The target was a cupin domain from Bacillota.

Target sequence: MVVKLNNMEKQVRSELKGGKGDIHFLNCVSKDTIPNCRLLSYMTIPPEGSIGEHEHVEETECYVIKSGKGVVIDNGKKIDISAGDVVITGNGDVHSVINTENEDLEILAFIVLN

Starting minibinder sequence: SAMLQLVKDMKQMTIDFRARFENALKYDKSLSKREQGMYRRIVRVLKYLEKVFQSMEEQAEAEEAQ

Co-folded model of the target and the binder:
Amino acid sequence: MVVKLNNMEKQVRSELKGGKGDIHFLNCVSKDTIPNCRLLSYMTIPPEGSIGEHEHVEETECYVIKSGKGVVIDNGKKIDISAGDVVITGNGDVHSVINTENEDLEILAFIVLN
Amino acid sequence: SAMLQLVKDMKQMTIDFRARFENALKYDKSLSKREQGMYRRIVRVLKYLEKVFQSMEEQAEAEEAQ
């Protein structure tokens, strides 16, 4: 399997899922590159930025926090996150992510299909 | 370059993260059967992600060596 650096897509999503600010994505691979994985992306959430509430159906989303601090709202429950933490949002769960700090929140995100 | 360093960081994150799930599968007796299944699927995907980042790193290092 060969994946080229110059094929990684840079994308900016504003007010993603009803959230706040501009979320910067580095999409590491295209869809269907990795078996049972539909997304591999490096996300940068700026200070006061957020990804609004959304649901994952028949899939699991994993956030690996590289740097920064923030909060995940997971099925209404508030969970503090920081560098080194891992957030796993399972099938049927709804979640949102909020950067509560003055530094960028940087996350490696991937989605595992069930 | 900044991109090569990011790829190295992401590779290391997948390695470290996979080890955490593998250790939990071996030693955490509180995991439900559903959680164990989910962790195994995550580990399989992480092995592929590691290969993706390894390939990117090798390509970038070869280009810088020219």
């Amino acid at each position: 399997m060969v994946v080229k650096l110059n094929n990684m897509e840079k994308q900016v999503r504003s007010e993603l899922k009803g959230g706040k600010g501009d979320i910067h994505f580095l999409n590491c691979v295209s869809k269907d590159t990795i078996p049972n994985c539909r997304l591999l992306s490096y996300m940068t959430i700026p200070p006061e930025g957020s990804i609004g509430e959304h649901e994952h159906v028949e899939e699991t989303e994993c956030y690996v926090i590289k740097s920064g601090k923030g909060v995940v709202i997971d099925n209404g429950k508030k969970i503090d996150i920081s560098a080194g933490d891992v957030v796993i949002t399972g099938n049927g769960d709804v979640h949102s992510v909020i950067n509560t700090e003055n530094e960028d929140l940087e996350i490696l995100a991937f989605i595992v299909l069930n | 370059s900044a991109m090569l360093q990011l790829v190295k960081d992401m590779k290391q994150m997948t390695i470290d993260f996979r080890a955490r799930f593998e250790n939990a599968l071996k030693y955490d007796k509180s995991l439900s059967k559903r959680e164990q299944g989910m962790y195994r699927r995550i580990v399989r995907v992480l092995k592929y992600l590691e290969k993706v980042f390894q390939s990117m790193e090798e390509q970038a290092e070869a280009e810088e060596a020219q």

All structures and binding effects described here were computed, and would need to be confirmed by experiment.

## Mutant 1: M56Y

For the binder carrying M56Y, association with the target was predicted to be favored over that of the starting design. Met56, in the binder's second helix, had rested against target residues Val3, Leu5, Met8 and Cys28. Tyr56 kept these partners, reached the target's Lys4 and formed a hydrogen bond to the backbone of Cys28. Tyrosine combines a broad nonpolar face with a polar tip, which probably suited a greasy patch beside an accessible backbone group.

Nearby, binder residues Val52 and Gln59 gained contact with the target's Val29 and Leu5, respectively. Binder Glu63 formed a hydrogen bond to target Asn6, while binder Leu49 lost target Ile34. M56Y was carried forward.

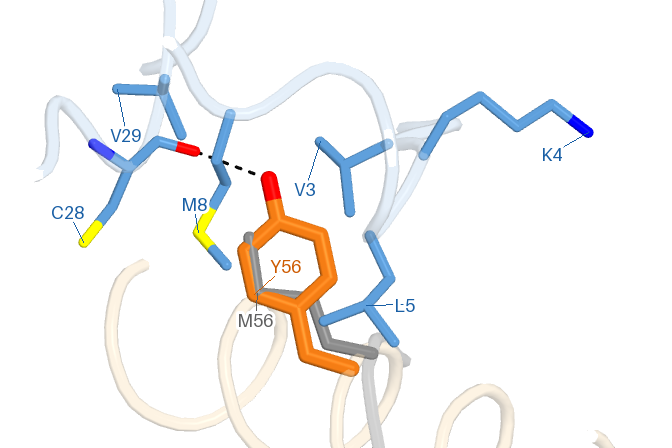
M56Y, with the old side chain in gray, the new one in orange, and target residues Val3, Lys4, Leu5, Met8, Cys28 and Val29 in blue. Each close-up shows one of several predicted models, with close polar atoms joined by dashes; the description keeps to bonds found in a majority of the models.

## Mutant 2: L49I+S55I

With L49I+S55I, predicted binding went up relative to the best design so far. Ile49 lay against the same target strand residues as the leucine had, Leu40 and Phe110. Ser55 had only grazed the target's Val3, whereas Ile55 settled against it, and binder Gln59 lost contact with target Lys4. Covering Val3 with a larger nonpolar side chain may have helped, but the substitutions came together and neither could be credited alone. Both were kept.

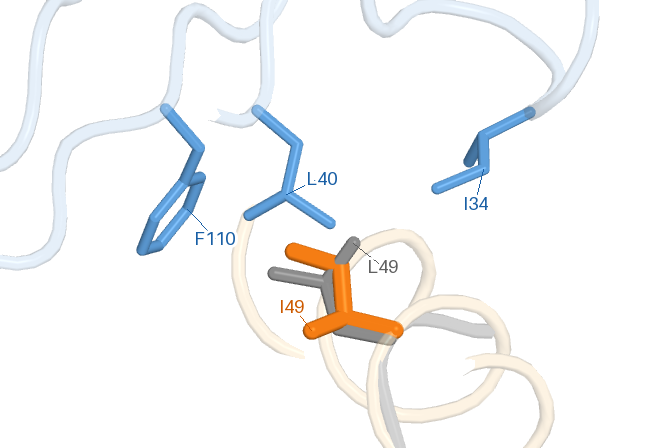
L49I, shown with target residues Ile34, Leu40 and Phe110.

## Mutant 3: I49M

With I49M introduced, the computed affinity held steady. Methionine met the target's Leu40 and Phe110 just as isoleucine had, suggesting that this hydrophobic surface could accept a flexible chain as readily as a branched one. The binder retained Ile49.

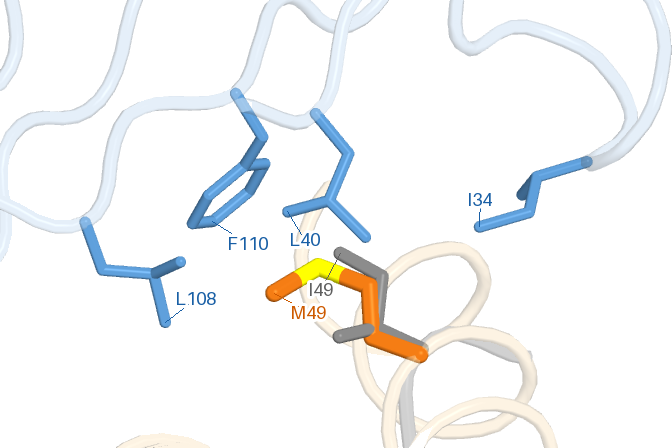
I49M beside target residues Ile34, Leu40, Leu108 and Phe110.

## Mutant 4: E63N

The E63N mutant was compared with the best design so far, and its predicted binding was judged equivalent. Glu63, near the binder's C-terminus, had made a hydrogen bond to target Asn6; the shorter asparagine only brushed that residue and its neighbor Leu5. The bond apparently contributed little, as often happens where water competes for polar groups. The substitution was not adopted.

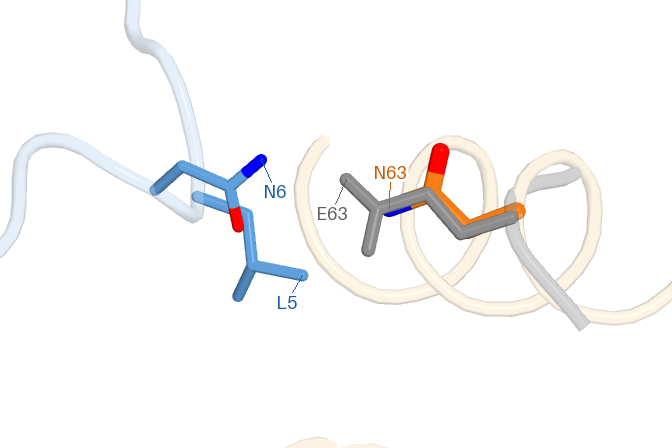
E63N near target residues Leu5 and Asn6.

## Mutant 5: M13R

For the binder carrying M13R, modelled association was disfavored relative to the best design so far. Met13, in the first helix, had lain against Val64 and Lys66 on a target strand, and arginine scarcely reached either. The likely cost was lost nonpolar packing, perhaps compounded by placing a positive charge near that lysine. Met13 stayed.

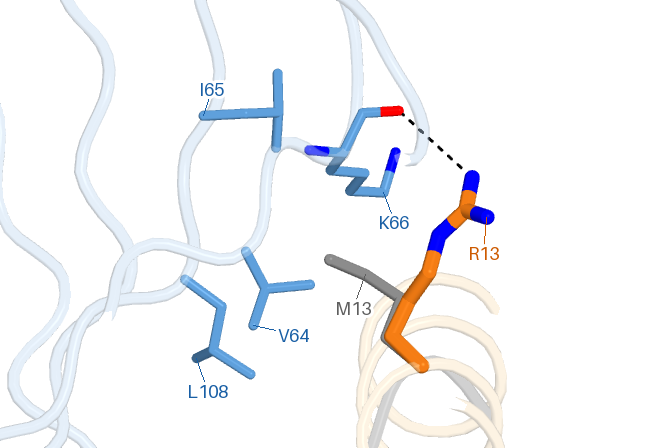
M13R with target residues Val64, Ile65, Lys66 and Leu108.

## Mutant 6: F21L

Predicted binding went up with F21L. In the binder's first helix, Phe21 had pressed against target Ile88, whereas Leu21 made only glancing contact. Binder Phe17, one helical turn away, now reached Ile88 instead. The smaller side chain may have relieved crowding, although the contacts alone did not establish why binding should improve. F21L joined M56Y, L49I and S55I in the best design so far.

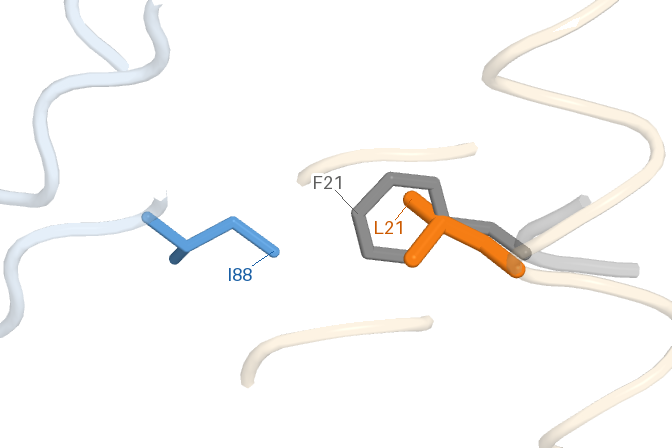
F21L next to target residue Ile88.

## Mutant 7: R41K

With R41K introduced, the expected affinity was essentially unchanged. Arg41, in the second helix, had leaned on the target's terminal Asn114, while lysine only skimmed that residue and nearby Val112. The positive charge was preserved, and the closer contact made by arginine appeared dispensable. Arg41 was left in place.

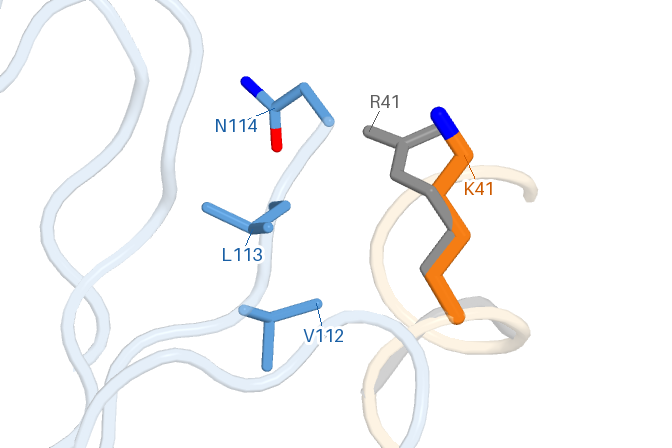
R41K alongside target residues Val112, Leu113 and Asn114.

## Mutant 8: Y48N

Set against the best design so far, the Y48N mutant was predicted to bind about equally well. Tyr48 had spread across target loop residues Met1, Ile34 and Pro35. Asparagine kept only Ile34, while binder Val45 picked up target Asn36. Despite its reach, the ring seemed to gain little from covering these loops. The substitution was not carried forward.

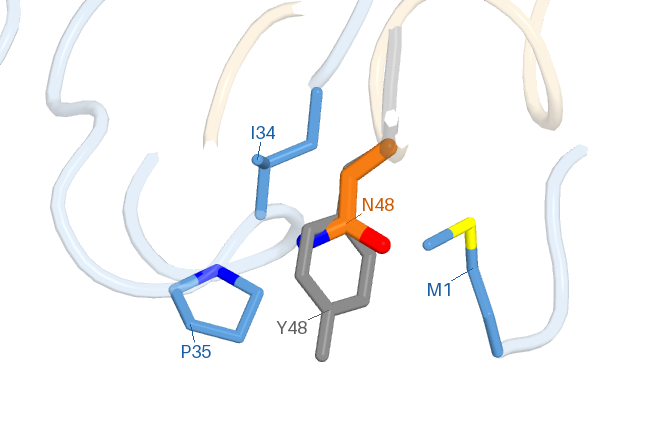
Y48N with target residues Met1, Ile34 and Pro35.

## Mutant 9: F17L

For the binder carrying F17L, computed association was on par with the best design so far. Phe17 had spanned target strand residues Cys62, Val64, Val86, Ile88 and Phe110. Leucine retained Val86 and Phe110, and binder Val45 again reached target Asn36. A smaller hydrophobic residue seemed sufficient, which also cast doubt on the contact between binder Phe17 and target Ile88 as the explanation for F21L. Phe17 was retained.

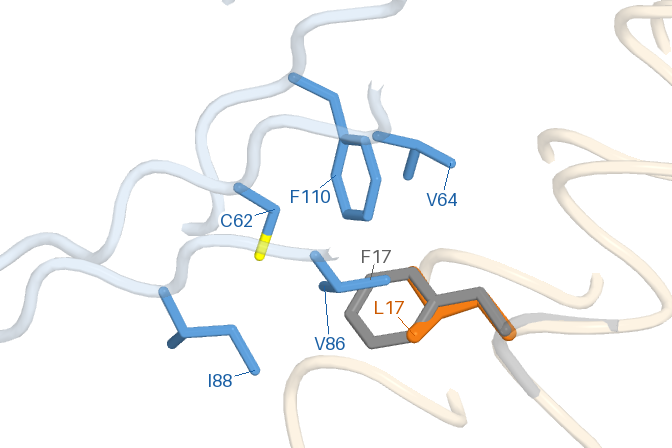
F17L among target residues Cys62, Val64, Val86, Ile88 and Phe110.

## Mutant 10: V45S+E63R

With V45S+E63R, predicted binding stayed where it was. Val45 had fitted against the target's Cys37, Phe110 and Val112, whereas the small, polar serine made only marginal contact in that area. Arg63 preserved the hydrogen bond to target Asn6 despite the reversal of charge, consistent with an amide's ability both to donate and to accept. The contacts did not explain why the lost valine packing was tolerated. Neither substitution was kept.

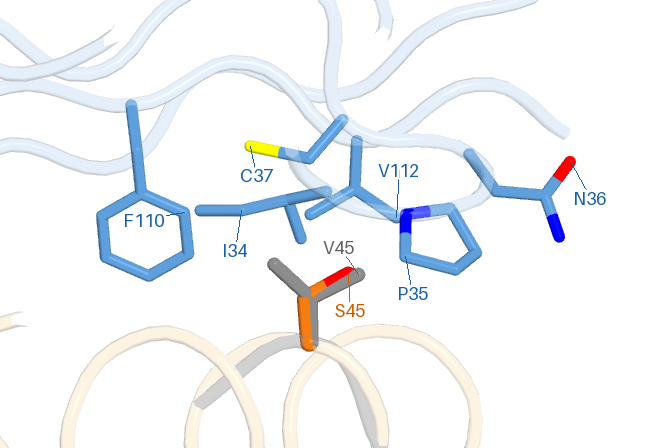
V45S with target residues Ile34, Pro35, Asn36, Cys37, Phe110 and Val112.

## Mutant 11: Y39W+L46R

With Y39W+L46R introduced, the modelled affinity fell sharply. Trp39 lay against target Ile88, which the tyrosine had hardly reached. Leu46, however, had contacted target Phe110, and Arg46 found no lasting partner on the target. Binder Val45 also lost Phe110, and binder Phe17 lost the target's Cys62 and Ile88.

Gains elsewhere did not compensate: binder Arg34 formed a hydrogen bond to the backbone of target Gly90 and a salt bridge with target Asp93, and binder Ile42 reached target Thr60. A charge beside the hydrophobic center plausibly disturbed the interface, but the bulky tryptophan could also have contributed. Both substitutions were discarded.

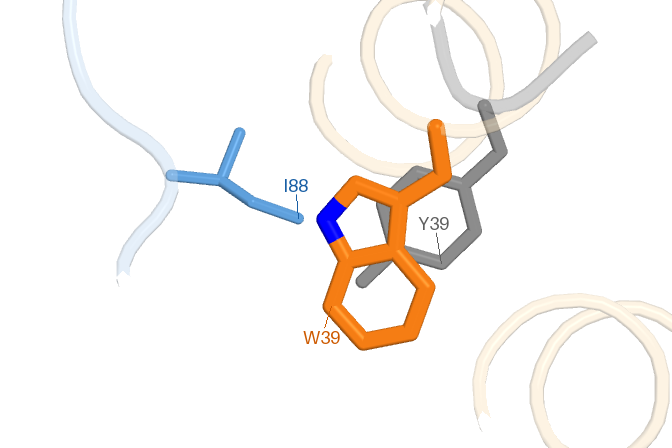
Y39W beside target residue Ile88.

## Mutant 12: I42D

The I42D mutant was compared with the best design so far, and its predicted binding was judged far worse. Ile42, in the second helix, had nestled among target strand residues Cys62, Ile88 and Phe110. The mutant could not be placed reliably on the target, so its contacts were unknown. Burying aspartate there would presumably strip water from a charged group without supplying a partner for it. Ile42 stayed.

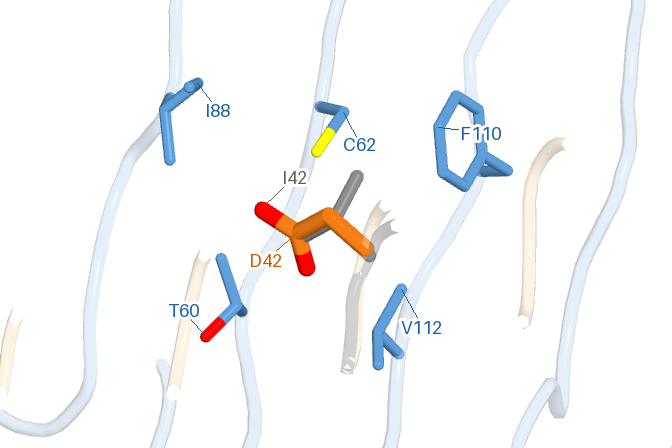
I42D laid onto the earlier design's pose, with target residues Thr60, Cys62, Ile88, Phe110 and Val112.

## Mutant 13: F17V

For the binder carrying F17V, association was predicted to match that of the best design so far. Valine held on to the target's Val64 and Val86 but gave up Cys62, Ile88 and Phe110, while binder Val45 gained target Asn36. Together with F17L, this suggested that position 17 did not need an aromatic ring. Every residue tried there was nonpolar and reached target Val86. The design kept Phe17.

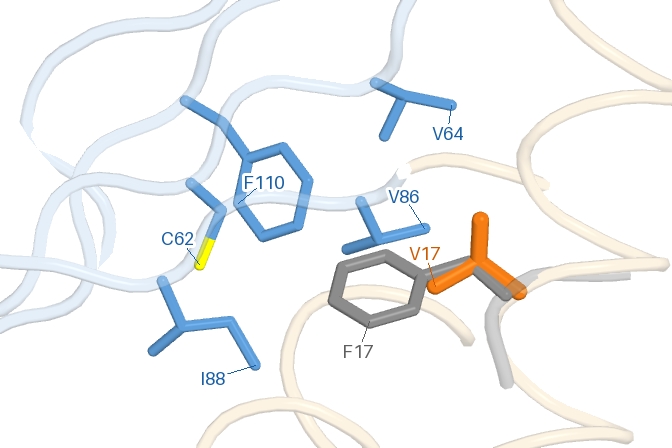
F17V among target residues Cys62, Val64, Val86, Ile88 and Phe110.

## Mutant 14: I55L

Computed binding stayed put with I55L. Leucine covered the target's Val3 as isoleucine had. These side chains differ in branching but are alike in size and hydrophobicity, so this loop contact appeared insensitive to exact shape. Ile55 was retained.

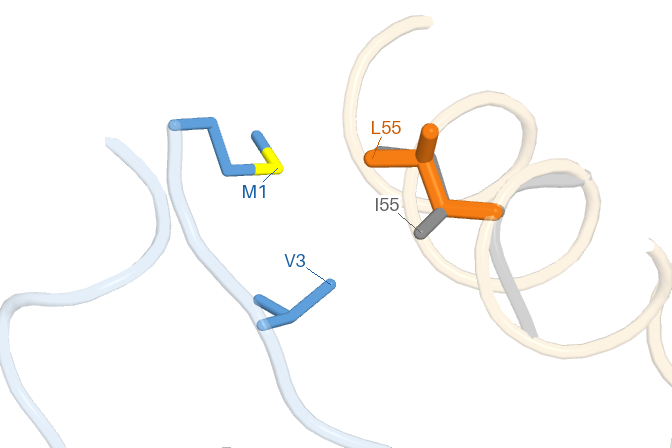
I55L near target residues Met1 and Val3.

## Mutant 15: R41F+I42V

With R41F+I42V introduced, the predicted affinity fell steeply. Phe41 exchanged the arginine's contact with target Asn114 for the target's Asn36, Val112 and Leu113. Val42, one carbon smaller than isoleucine, still met target Cys62 and Phe110 but no longer reached Ile88. Binder Met38 also lost target Thr60.

An underfilled hydrophobic site would agree with the sensitivity of position 42 seen in I42D. Yet the new ring at position 41 might equally have shifted the helix, and neither substitution was tested alone. The pair was set aside.

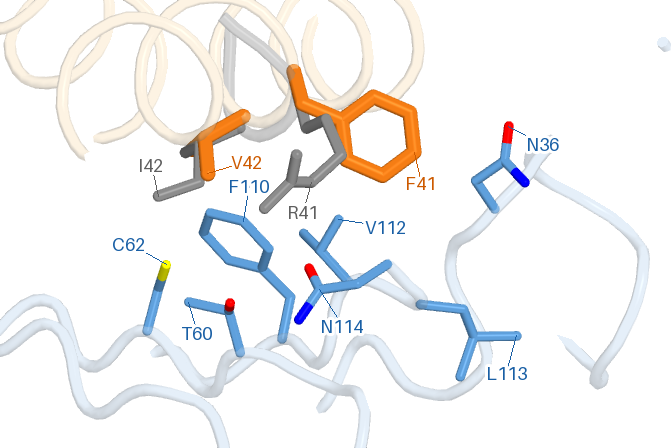
R41F+I42V with target residues Asn36, Thr60, Cys62, Phe110, Val112, Leu113 and Asn114.

## Mutant 16: E63H

Weighed against the best design so far, the E63H mutant was equivalent in modelled binding. Histidine gave up the glutamate's hydrogen bond to target Asn6 and made no persistent contact of its own. As with E63N, this pointed to a peripheral interaction of little value. Glu63 remained.

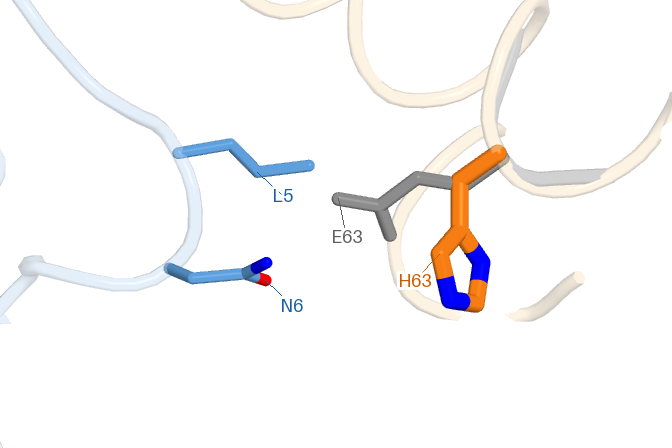
E63H near target residues Leu5 and Asn6.

## Mutant 17: L6F+R20V

For the binder carrying L6F+R20V, predicted association was on par with the best design so far. Both positions lay in the first helix. Leu6 had contacted the target's Tyr42 and Lys66, and phenylalanine kept Tyr42 while trading Lys66 for Leu26. Val20 lost the arginine's hydrogen bond to the backbone of target Gly84 and found no replacement. Binder Met10 gained target Lys66 and lost target Cys28. Either both substitutions mattered little or their effects cancelled, and neither was adopted.

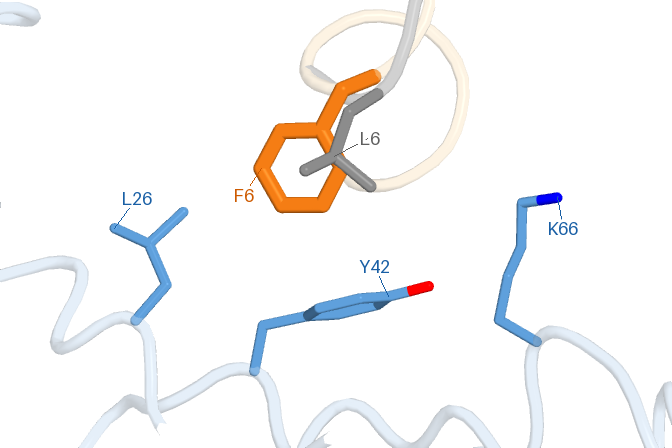
L6F with target residues Leu26, Tyr42 and Lys66.

## Mutant 18: R41E+Y56D

With R41E+Y56D, predicted binding went down. Glu41 lost target Asn114 and only grazed the target's Asn36 and Val112. Asp56 made faint contact with target Val3, Leu5 and Met8, forfeiting the tyrosine's close packing and its hydrogen bond to the Cys28 backbone.

Binder residues Tyr48 and Ile55 also lost the target's Met1 and Val3, respectively. Binder Met3 moved from target Met8 to Leu26, and binder Val7 and Val45 gained target Leu5 and Asn36. A short, charged residue at position 56 was a plausible cause, given the earlier benefit of tyrosine, but the charge reversal at position 41 could not be excluded. Neither substitution was kept.

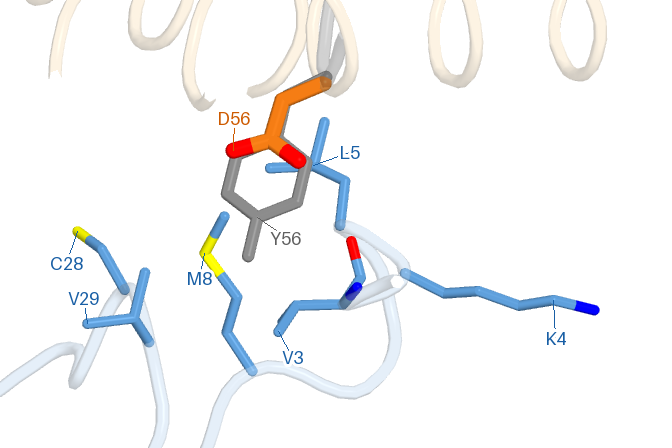
Y56D with target residues Val3, Lys4, Leu5, Met8, Cys28 and Val29.

## The resulting design

The best design overall was mutant 6, which carried F21L+L49I+S55I+M56Y. It was predicted to bind far better than the starting design, and its interface was modelled with confidence.

Final binder sequence: SAMLQLVKDMKQMTIDFRARLENALKYDKSLSKREQGMYRRIVRVLKYIEKVFQIYEEQAEAEEAQ

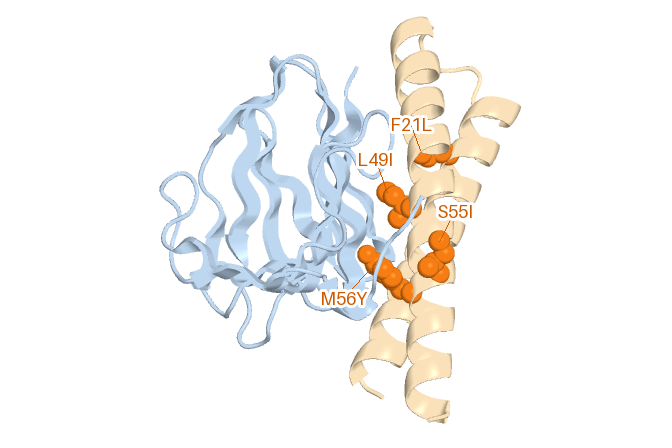
The whole final complex, with the target in pale blue, the binder in pale orange, and the side chains that differ from the start as orange spheres.

## What the target wanted from a binder

The predictions favored nonpolar side chains over the target's strands. The clearest cases were binder Ile42, against target Cys62, Ile88 and Phe110, and binder Met13, against target Val64 and Lys66. Binder Leu46 and either isoleucine or methionine at position 49 also covered target Phe110. The binder's Met10, Met38 and Phe53 extended this surface but were never varied.

Near the target's N-terminus, the favored binder had tyrosine at position 56, combining packing with a backbone hydrogen bond, and isoleucine or leucine at position 55. Greater bulk was not always preferred: leucine outranked phenylalanine at binder position 21, position 17 accepted smaller hydrophobic residues, and position 48 tolerated asparagine. Position 63 appeared largely indifferent to its side chain.

The predictions argued chiefly against putting charge on the binder's hydrophobic face, directly at positions 13 and 42 and, less certainly, through paired substitutions at positions 46 and 56. They also disfavored shortening Ile42 while placing an aromatic ring at position 41.